User: What surface does this antibody Fv cover on its target, a DUF1893 domain-containing protein from Bacteroidia?

Target: MDELIRLLHEGGYSCVIRKEEIRTFTQRGVADLYDLLNQHPAFLHGAQVADKVVGKAAAALMVLGGVREVYTDIISEPALAVLHKANIRVECVQIVSRIWNRNRTGWCPLETLCYELESPEAMYPVIQNFVERMRSFGS

Starting design: VH: EVQLVESGAEVKKPGSSVKVSCKASGYNFSKSIMHWVRQAPGQGLEWMGGIIIGYRSPYYAQKFQGRVTITADESTSTAYMELSSLRSEDTAVYYCARKSKGTGFAFGVWGQGTTVTVSS VL: QSALTQPASVSGSLGQSVTISCTGTSSDVEVFLFVSWYQQHPGKAPNLMIYENKPSSGVSNRFSGSKSGNTASLTISGLQAEDEADYYCSSLTMSLVYVFGGGTKLTVL

This is the structural model for those sequences.
């Protein structure tokens, strides 16, 4: 884990994941975890994840991917609860009540959308719809 | 079991304020979001805003920003919507609503509605 | 203009089928995420019929939802007298704002 944390901070990545190999990611939000879960789920299973910011939606994807261990600089209380319920080992620097949007003017939309959802399985279709529509909207 | 019971009808003068209550029962109030939707006579439904109960964090439709205040009291399982600077156009039925389990983001549970009449 | 457009009225005969459309309009760049349908009888609160193209609990399978591109549809088969009501589509936008269509009055002939 210490090597992944070093890469995360020194390399300017949003997420660093280790299974048999180390892979680095730069996308914001949950897009990289979503893509991995759909395209390369075997890589996530049993993996170690170092991520800068973990909200409830990211935690749900980590659970669905079968992630073994998570380090994060910032985690929301709902996200921590999701990881703990799934018995995923978590190391974090700061626990916050909620994840703010990029401009710190309000909540991250996915944090609000997932607030009333209790299981990763219930959250997945919401996350999928959000990511896919964000991609449609931006093109 | 899941119920939303709103306060009684109100008659108000222009320029005053109204505060509608919504008492919830039969579920975990703090783990939910309460929404407010209004309907003017002969008109459609209009979402006003909501509150993330456990965080006491309201958010509003832009049209009502600055005039609406949504609050909640977890000890009594009651949400409130206050609308200030009332005009005749605010004459409407005011509903509280929430999603129910297994309905996505749709509102499966509604209060009975509170009629607010604004007249001089 | 409304972000969700519905016809003002539709009609159908007993036992027939009707379809009510709900189309997102491009007044702004907002994109709706999820679509639901509500039935409202006079003097009553709205009643959830369809969410994400699925019937709500206790709703007859005569009610079905579908979506193609920017248009959602509510289809009511085997029309009955009690189906005469106002019908609203609704969506949640990416800005977390709920939007309702203007409503459609269904008349059963």
């Amino acid at each position: 884990m210490d090597e992944l944390i070093r890469l995360l901070h020194e390399g300017g990545y949003s997420c660093v994941i280790r299974k048999e190999e180390i892979r680095t990611f730069t996308q914001r939000g949950v897009a990289d975890l979503y893509d991995l879960l759909n395209q390369h789920p075997a890589f996530l299973h049993g993996a170690q994840v170092a991520d800068k910011v973990v909200g409830k939606a990211a935690a749900a994807l980590m659970v669905l991917g079968g992630v073994r261990e998570v380090y994060t600089d910032i985690i929301s209380e709902p996200a921590l609860a999701v990881l703990h319920k799934a018995n995923i080992r978590v190391e974090c620097v700061q626990i916050v009540s909620r994840i703010w949007n990029r401009n710190r003017t309000g909540w991250c939309p996915l944090e609000t959308l997932c607030y009333e959802l209790e299981s990763p399985e219930a959250m997945y279709p919401v996350i999928q719809n959000f990511v896919e529509r964000m991609r449609s909207f931006g093109s | 079991e899941v119920q939303l019971v709103e306060s009684g009808a109100e008659v108000k003068k222009p320029g005053s304020s109204v505060k509608v209550s919504c008492k919830a029962s039969g579920y975990n109030f703090s783990k939910s979001i309460m929404h407010w939707v209004r309907q003017a006579p002969g008109q459609g439904l209009e979402w006003m805003g909501g509150i993330i109960i456990g965080y006491r964090s309201p958010y509003y439709a832009q049209k009502f920003q600055g005039r609406v205040t949504i609050t909640a009291d977890e000890s009594t399982s009651t949400a409130y919507m206050e609308l200030s600077s009332l005009r005749s156009e605010d004459t409407a039925v005011y509903y509280c609503a929430r999603k129910s389990k297994g309905t996505g983001f749709a509102f499966g549970v509604w209060g009975q509605g509170t009629t607010v009449t604004v007249s001089s | 203009q409304s972000a969700l457009t519905q016809p003002a009225s539709v009609s159908g005969s007993l036992g027939q089928s009707v379809t009510i459309s709900c189309t997102g309009t491009s007044s702004d760049v907002e994109v709706f995420l999820f679509v639901s349908w509500y039935q409202q009888h006079p003097g009553k609160a709205p009643n959830l019929m369809i969410y994400e193209n699925k019937p709500s609990s206790g709703v007859s399978n005569r009610f079905s939802g579908s979506k193609s591109g920017n248009t959602a549809s509510l289809t009511i088969s085997g029309l009955q007298a009690e189906d005469e009501a106002d019908y609203y589509c609704s969506s949640l936008t990416m800005s977390l704002v709920y939007v309702f269509g203007g409503g459609t009055k269904l008349t059963v002939l």

Advisor: It covers a largely helical surface and adjoining loops, mixing hydrophobic and charged side chains. The structures and binding effects are predictions and may be mistaken. Binder residues are marked HC (heavy chain) or LC (light chain); all others are the target's. Numbering is sequential along each chain.

User: What about leucine in place of HC Ile33 and glycine in place of HC Ser57?

Advisor: The isoleucine rests against target Tyr115 and Glu116; the serine hydrogen-bonds to Arg98. Predicted binding is greatly reduced, so the starting design remains the reference. No reliable binding arrangement emerges to explain why.

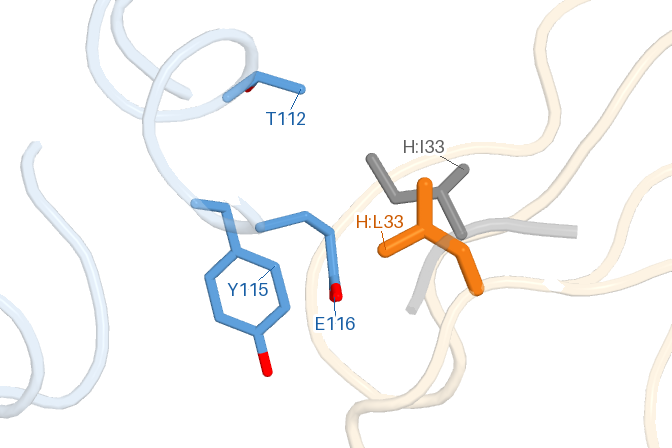
Leucine (orange) in place of HC Ile33 (gray), with target Tyr115 and Glu116 (blue). Here and below, any dashes link polar atoms that lie close in one sampled model; only those that persist from model to model count as bonds in the text.

User: And phenylalanine in place of HC Ser30, glutamine in place of LC Leu33 and leucine in place of LC Met94?

Advisor: The originals contact, respectively, Tyr115; Asn129 and Arg133; and Phe130, Arg133 and Met134. Predicted binding is essentially unchanged, and none is kept. Phenylalanine retains a backbone hydrogen bond to Tyr115, glutamine bonds to Asn129, and leucine still meets Phe130, suggesting an even trade.

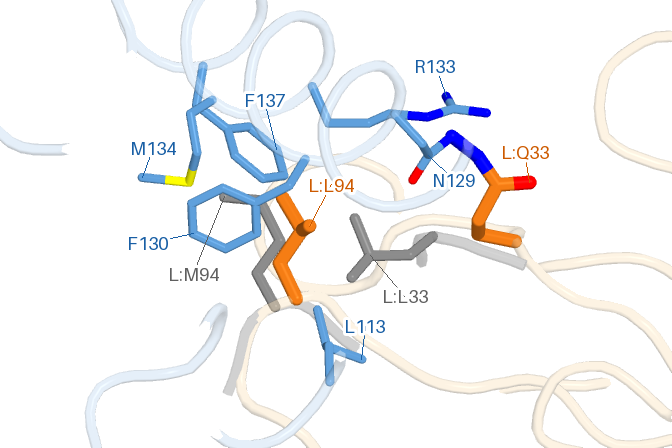
Leucine in place of LC Met94 and glutamine in place of LC Leu33, with Asn129, Phe130 and Arg133.

User: Lysine in place of HC Ser30, with glycine in place of HC Ser57?

Advisor: These serines hydrogen-bond to Tyr115 and Arg98. The variant is predicted to bind far worse and cannot be reliably placed. The recurring glycine is suspect, though never tested alone.

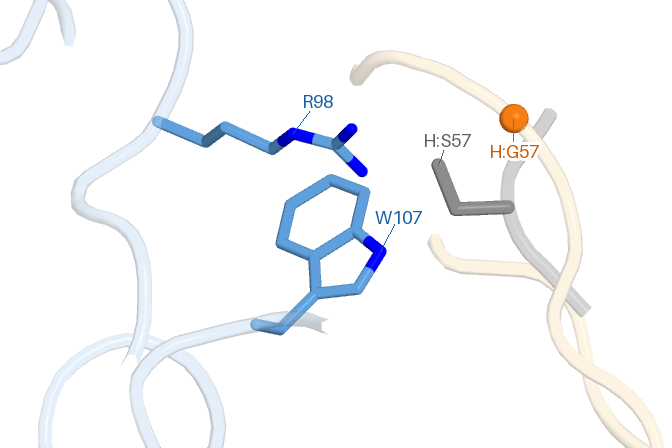
Glycine in place of HC Ser57, with Arg98 and Trp107.

User: Serine in place of both HC Lys31 and HC Phe105?

Advisor: The lysine grazes Tyr115 and Glu116; the phenylalanine lies against Leu113 and Val126. This is expected to be a weaker binder. HC Lys99 gains a salt bridge to Glu116, but losing the ring's hydrophobic packing probably costs more.

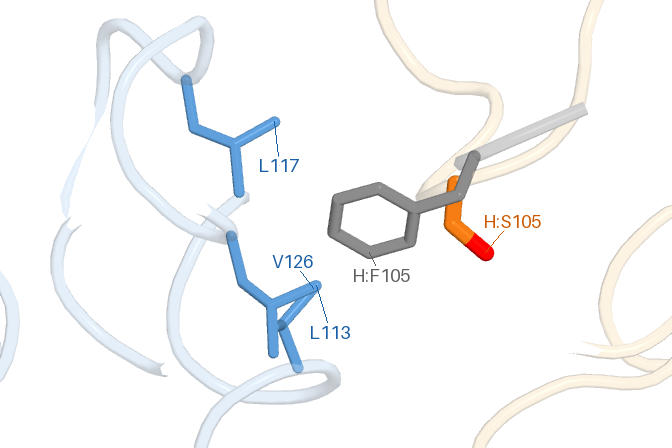
Serine in place of HC Phe105, with Leu113 and Val126.

User: Arginine in place of HC Ile33, tyrosine in place of HC Gly54 and leucine in place of HC Ser57?

Advisor: Isoleucine and glycine both contact Tyr115, while serine reaches Arg98. The combination is computed to be highly unfavorable. Without a dependable model of the complex, the cause is unclear.

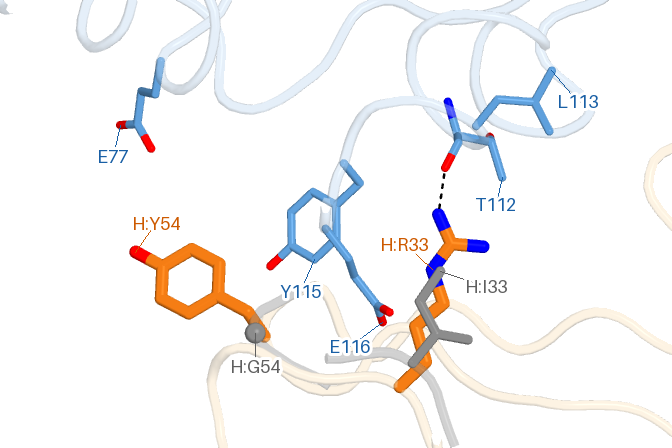
Arginine in place of HC Ile33 and tyrosine in place of HC Gly54, with Tyr115 and Glu116.

User: Lysine in place of HC Ile33, glutamate in place of LC Leu33 and phenylalanine in place of LC Leu92?

Advisor: The isoleucine contacts Tyr115 and Glu116, LC Leu33 meets Asn129 and Arg133, and LC Leu92 brushes Leu113. Predicted binding is sharply reduced, and the binder's placement is uncertain. Repeated losses suggest HC Ile33 matters, although other substitutions always accompany its replacement.

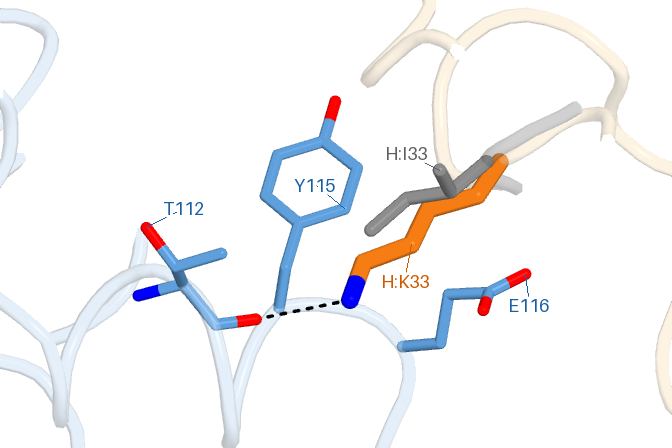
Lysine in place of HC Ile33, with Tyr115 and Glu116.

User: Asparagine in place of HC Ser32, glutamate in place of LC Val31 and threonine in place of LC Phe34?

Advisor: Serine skims Tyr115 and Glu116, valine touches Arg133 and Phe137, and phenylalanine covers Val126 and Asn129. This variant is predicted to bind much more weakly. Lost packing may contribute, but no trustworthy structure supports that.

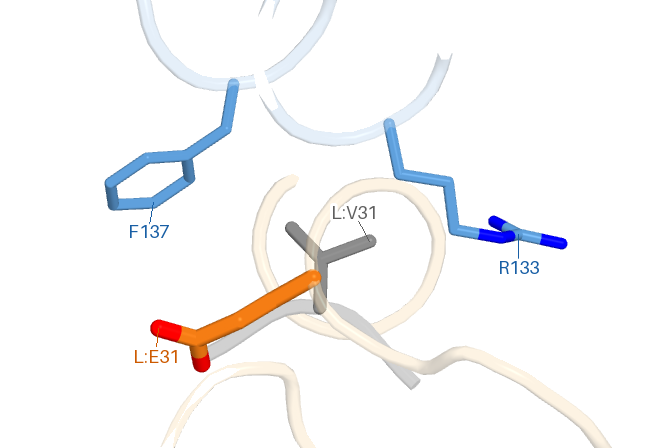
Glutamate in place of LC Val31, with Arg133 and Phe137.

User: Glutamine in place of LC Phe34 and valine in place of LC Met94?

Advisor: The ring covers Val126 and Asn129; methionine lies across Phe130, Arg133 and Met134. Predicted binding is improved, making this the reference. Glutamine has no lasting contact, valine retains Phe130 and Met134, and HC Ser57 gains a hydrogen bond to Trp107. Compact valine may suit the hydrophobic patch, but neither substitution is isolated.

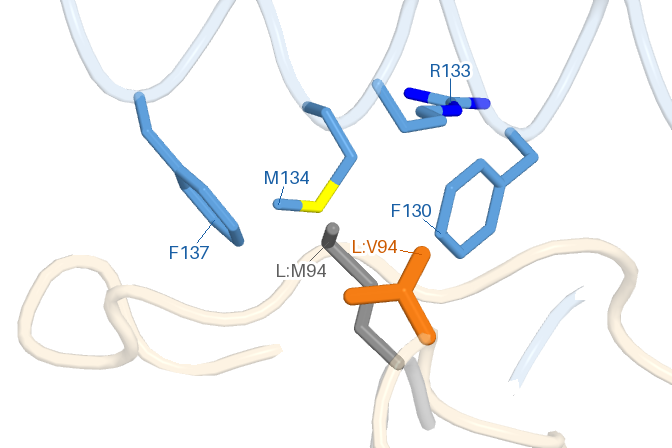
Valine in place of LC Met94, with Phe130 and Met134.

User: Arginine in place of HC Lys99 and serine in place of LC Val94?

Advisor: Lysine leans on Glu116, and valine on Phe130 and Met134. The variant is predicted to bind worse and is dropped. Arginine forms a salt bridge with Glu116, but small, polar serine hardly reaches the hydrophobic patch, probably outweighing that gain.

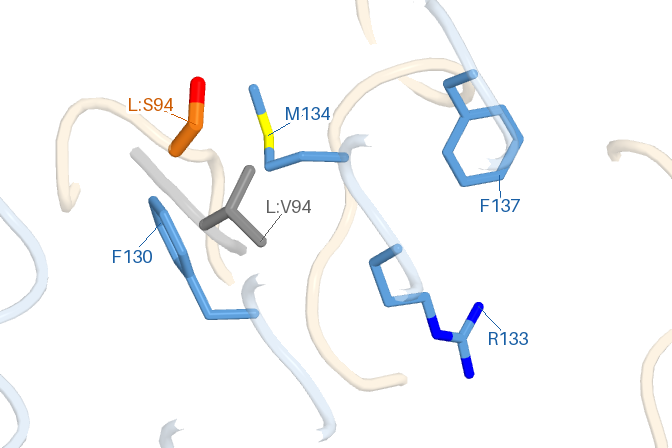
Serine in place of LC Val94, with Phe130 and Met134.

User: Aspartate in place of HC Ser57 and glutamate in place of LC Val35?

Advisor: Serine hydrogen-bonds to Arg98 and Trp107; valine has no persistent target contact. This variant is expected to be a stronger binder and becomes the reference. Aspartate keeps Trp107 and forms a salt bridge with Arg98, while glutamate pairs with Arg133. Elsewhere, HC Lys31 pairs with Glu118 and HC Arg98 with Glu116. Better charge matching is the likely reason.

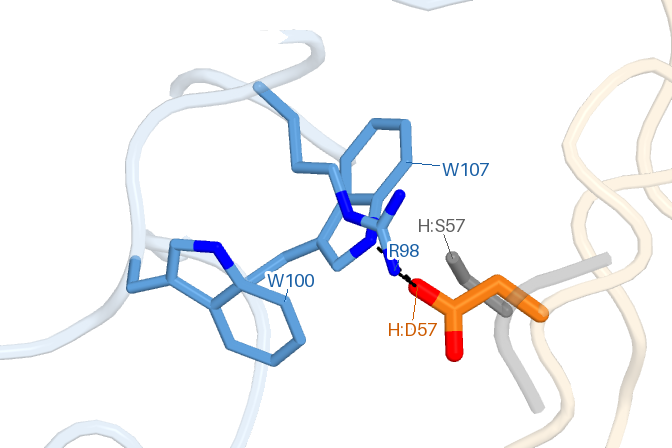
Aspartate in place of HC Ser57, with target Arg98 and Trp107.

User: Arginine in place of HC Lys99 and glutamine in place of LC Val97?

Advisor: Lysine touches Glu116, while valine has no regular target partner. Predicted binding is about the same, so the reference stands. Arginine bonds to Glu116 and the Leu113 backbone, perhaps offset by the lost bridge between HC Lys31 and Glu118. Glutamine adds no stable contact.

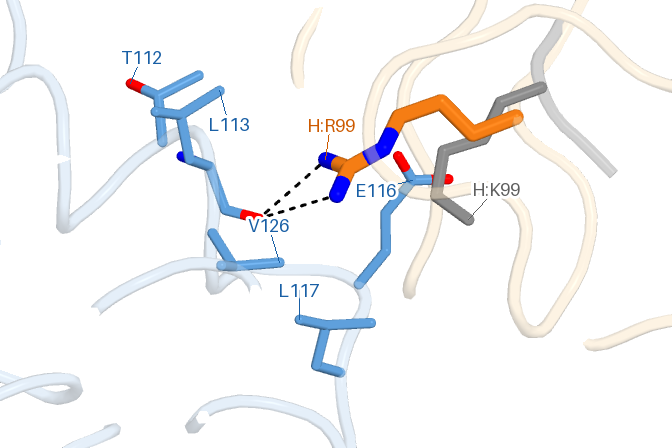
Arginine in place of HC Lys99, with Leu113 and Glu116.

User: Asparagine in place of HC Lys31, valine in place of HC Gly54 and tyrosine in place of LC Gln34?

Advisor: Lysine pairs with Glu118, glycine's backbone bonds to Tyr115, and glutamine grazes Arg133. The set is computed to be strongly unfavorable. Valine now rests against Tyr115, but that hydrogen bond disappears, as do salt bridges to Glu118 and Glu116, plausibly explaining the decline.

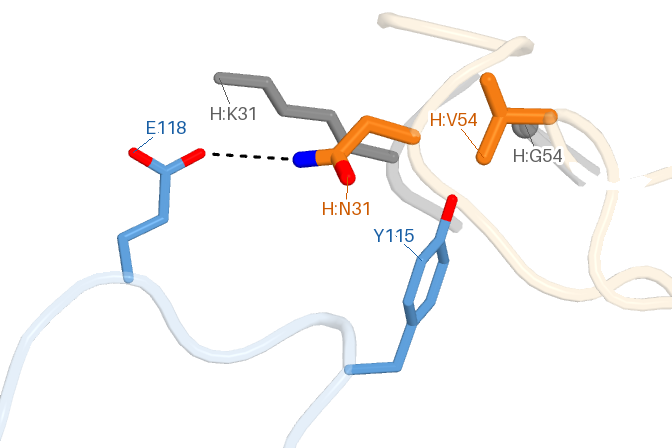
Asparagine in place of HC Lys31 and valine in place of HC Gly54, with Tyr115 and Glu118.

User: Tyrosine in place of HC Lys99 and serine in place of HC Phe105?

Advisor: Lysine contacts Glu116; phenylalanine covers Leu113 and Val126. Predicted binding is reduced. Tyrosine still meets Glu116, but serine only brushes Leu113, again suggesting a cost for lost hydrophobic packing.

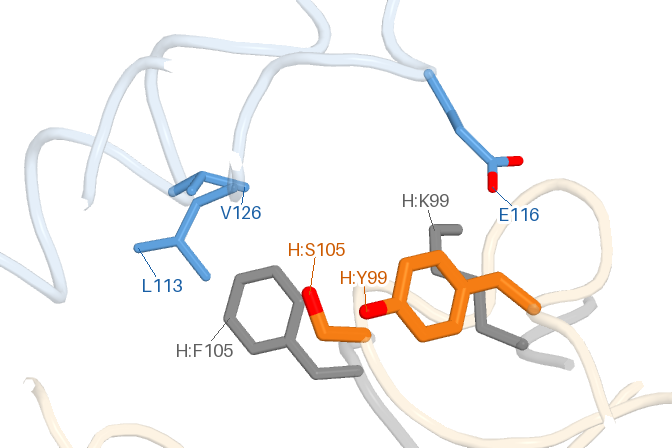
Serine in place of HC Phe105 and tyrosine in place of HC Lys99, with Leu113, Glu116 and Val126.

User: Arginine in place of HC Lys99, isoleucine in place of HC Gly104 and tryptophan in place of LC Tyr98?

Advisor: Only the lysine steadily touches the target, at Glu116. This variant is predicted to bind more tightly, and all three carry forward. Isoleucine settles against Leu113, Leu117 and Val126, arginine pairs with Glu116, and tryptophan makes no lasting contact. Since earlier variants with this arginine show no gain, the added hydrophobic packing is a plausible but unproven cause.

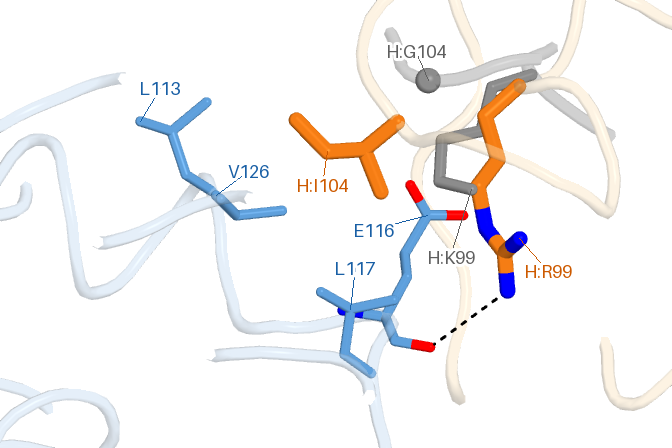
Arginine in place of HC Lys99 and isoleucine in place of HC Gly104, with Leu113, Glu116, Leu117 and Val126.

User: Aspartate in place of HC Gly102 and glutamine in place of LC Val97?

Advisor: Neither original consistently touches the target. The variant is predicted to bind better and becomes the reference. The new residues also lack stable contacts, and salt bridges to Glu116 disappear, so the contacts do not explain the gain.

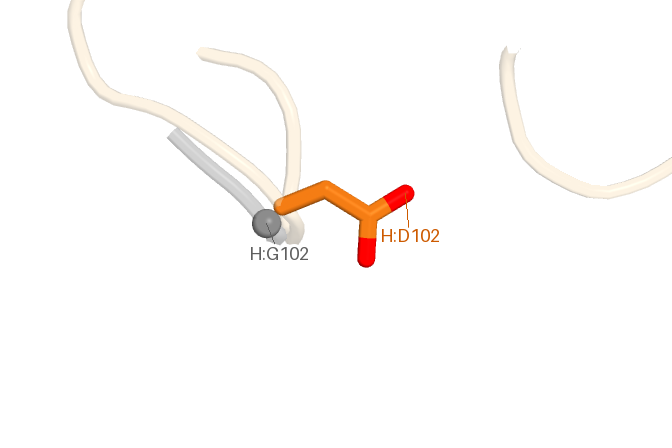
Aspartate in place of HC Gly102.

User: Which design is best overall?

Advisor: That last variant, predicted to bind far more tightly than the start: VH: EVQLVESGAEVKKPGSSVKVSCKASGYNFSKSIMHWVRQAPGQGLEWMGGIIIGYRDPYYAQKFQGRVTITADESTSTAYMELSSLRSEDTAVYYCARRSKDTIFAFGVWGQGTTVTVSS VL: QSALTQPASVSGSLGQSVTISCTGTSSDVEVFLQESWYQQHPGKAPNLMIYENKPSSGVSNRFSGSKSGNTASLTISGLQAEDEADYYCSSLTVSLQWVFGGGTKLTVL

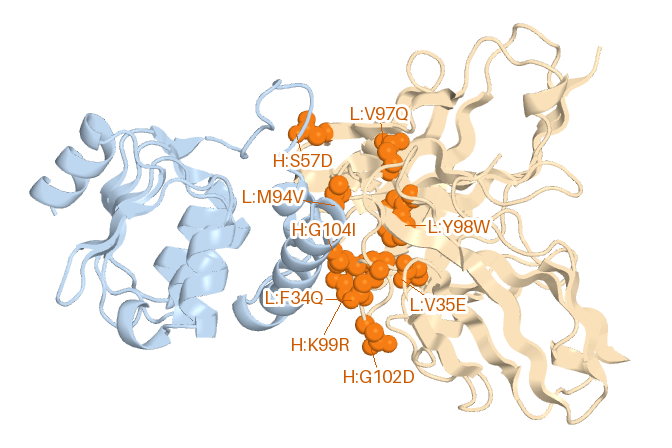
The final complex, with the target pale blue, the binder pale orange and substituted side chains as orange spheres.

User: What does this target want from a binder?

Advisor: The predictions favor hydrophobic side chains over its helices: HC Ile104 and HC Phe105 around Leu113, Leu117 and Val126; LC Val94 against Phe130 and Met134; LC Leu96 beside Pro109; and LC Val31 at Phe137. Around Tyr115 and Trp107, they favor keeping HC Ile33, HC Ile52, HC Gly54 and aromatic HC Tyr55, with acidic HC Asp57 facing target Arg98. Salt bridges to Glu116 and Arg133 seem less essential, since the final model lacks them.

They disfavor serine at HC 105 or LC 94, glycine at HC 57, and replacing HC Ile33 or HC Gly54, though each lesson is inferred from substitutions made in combination.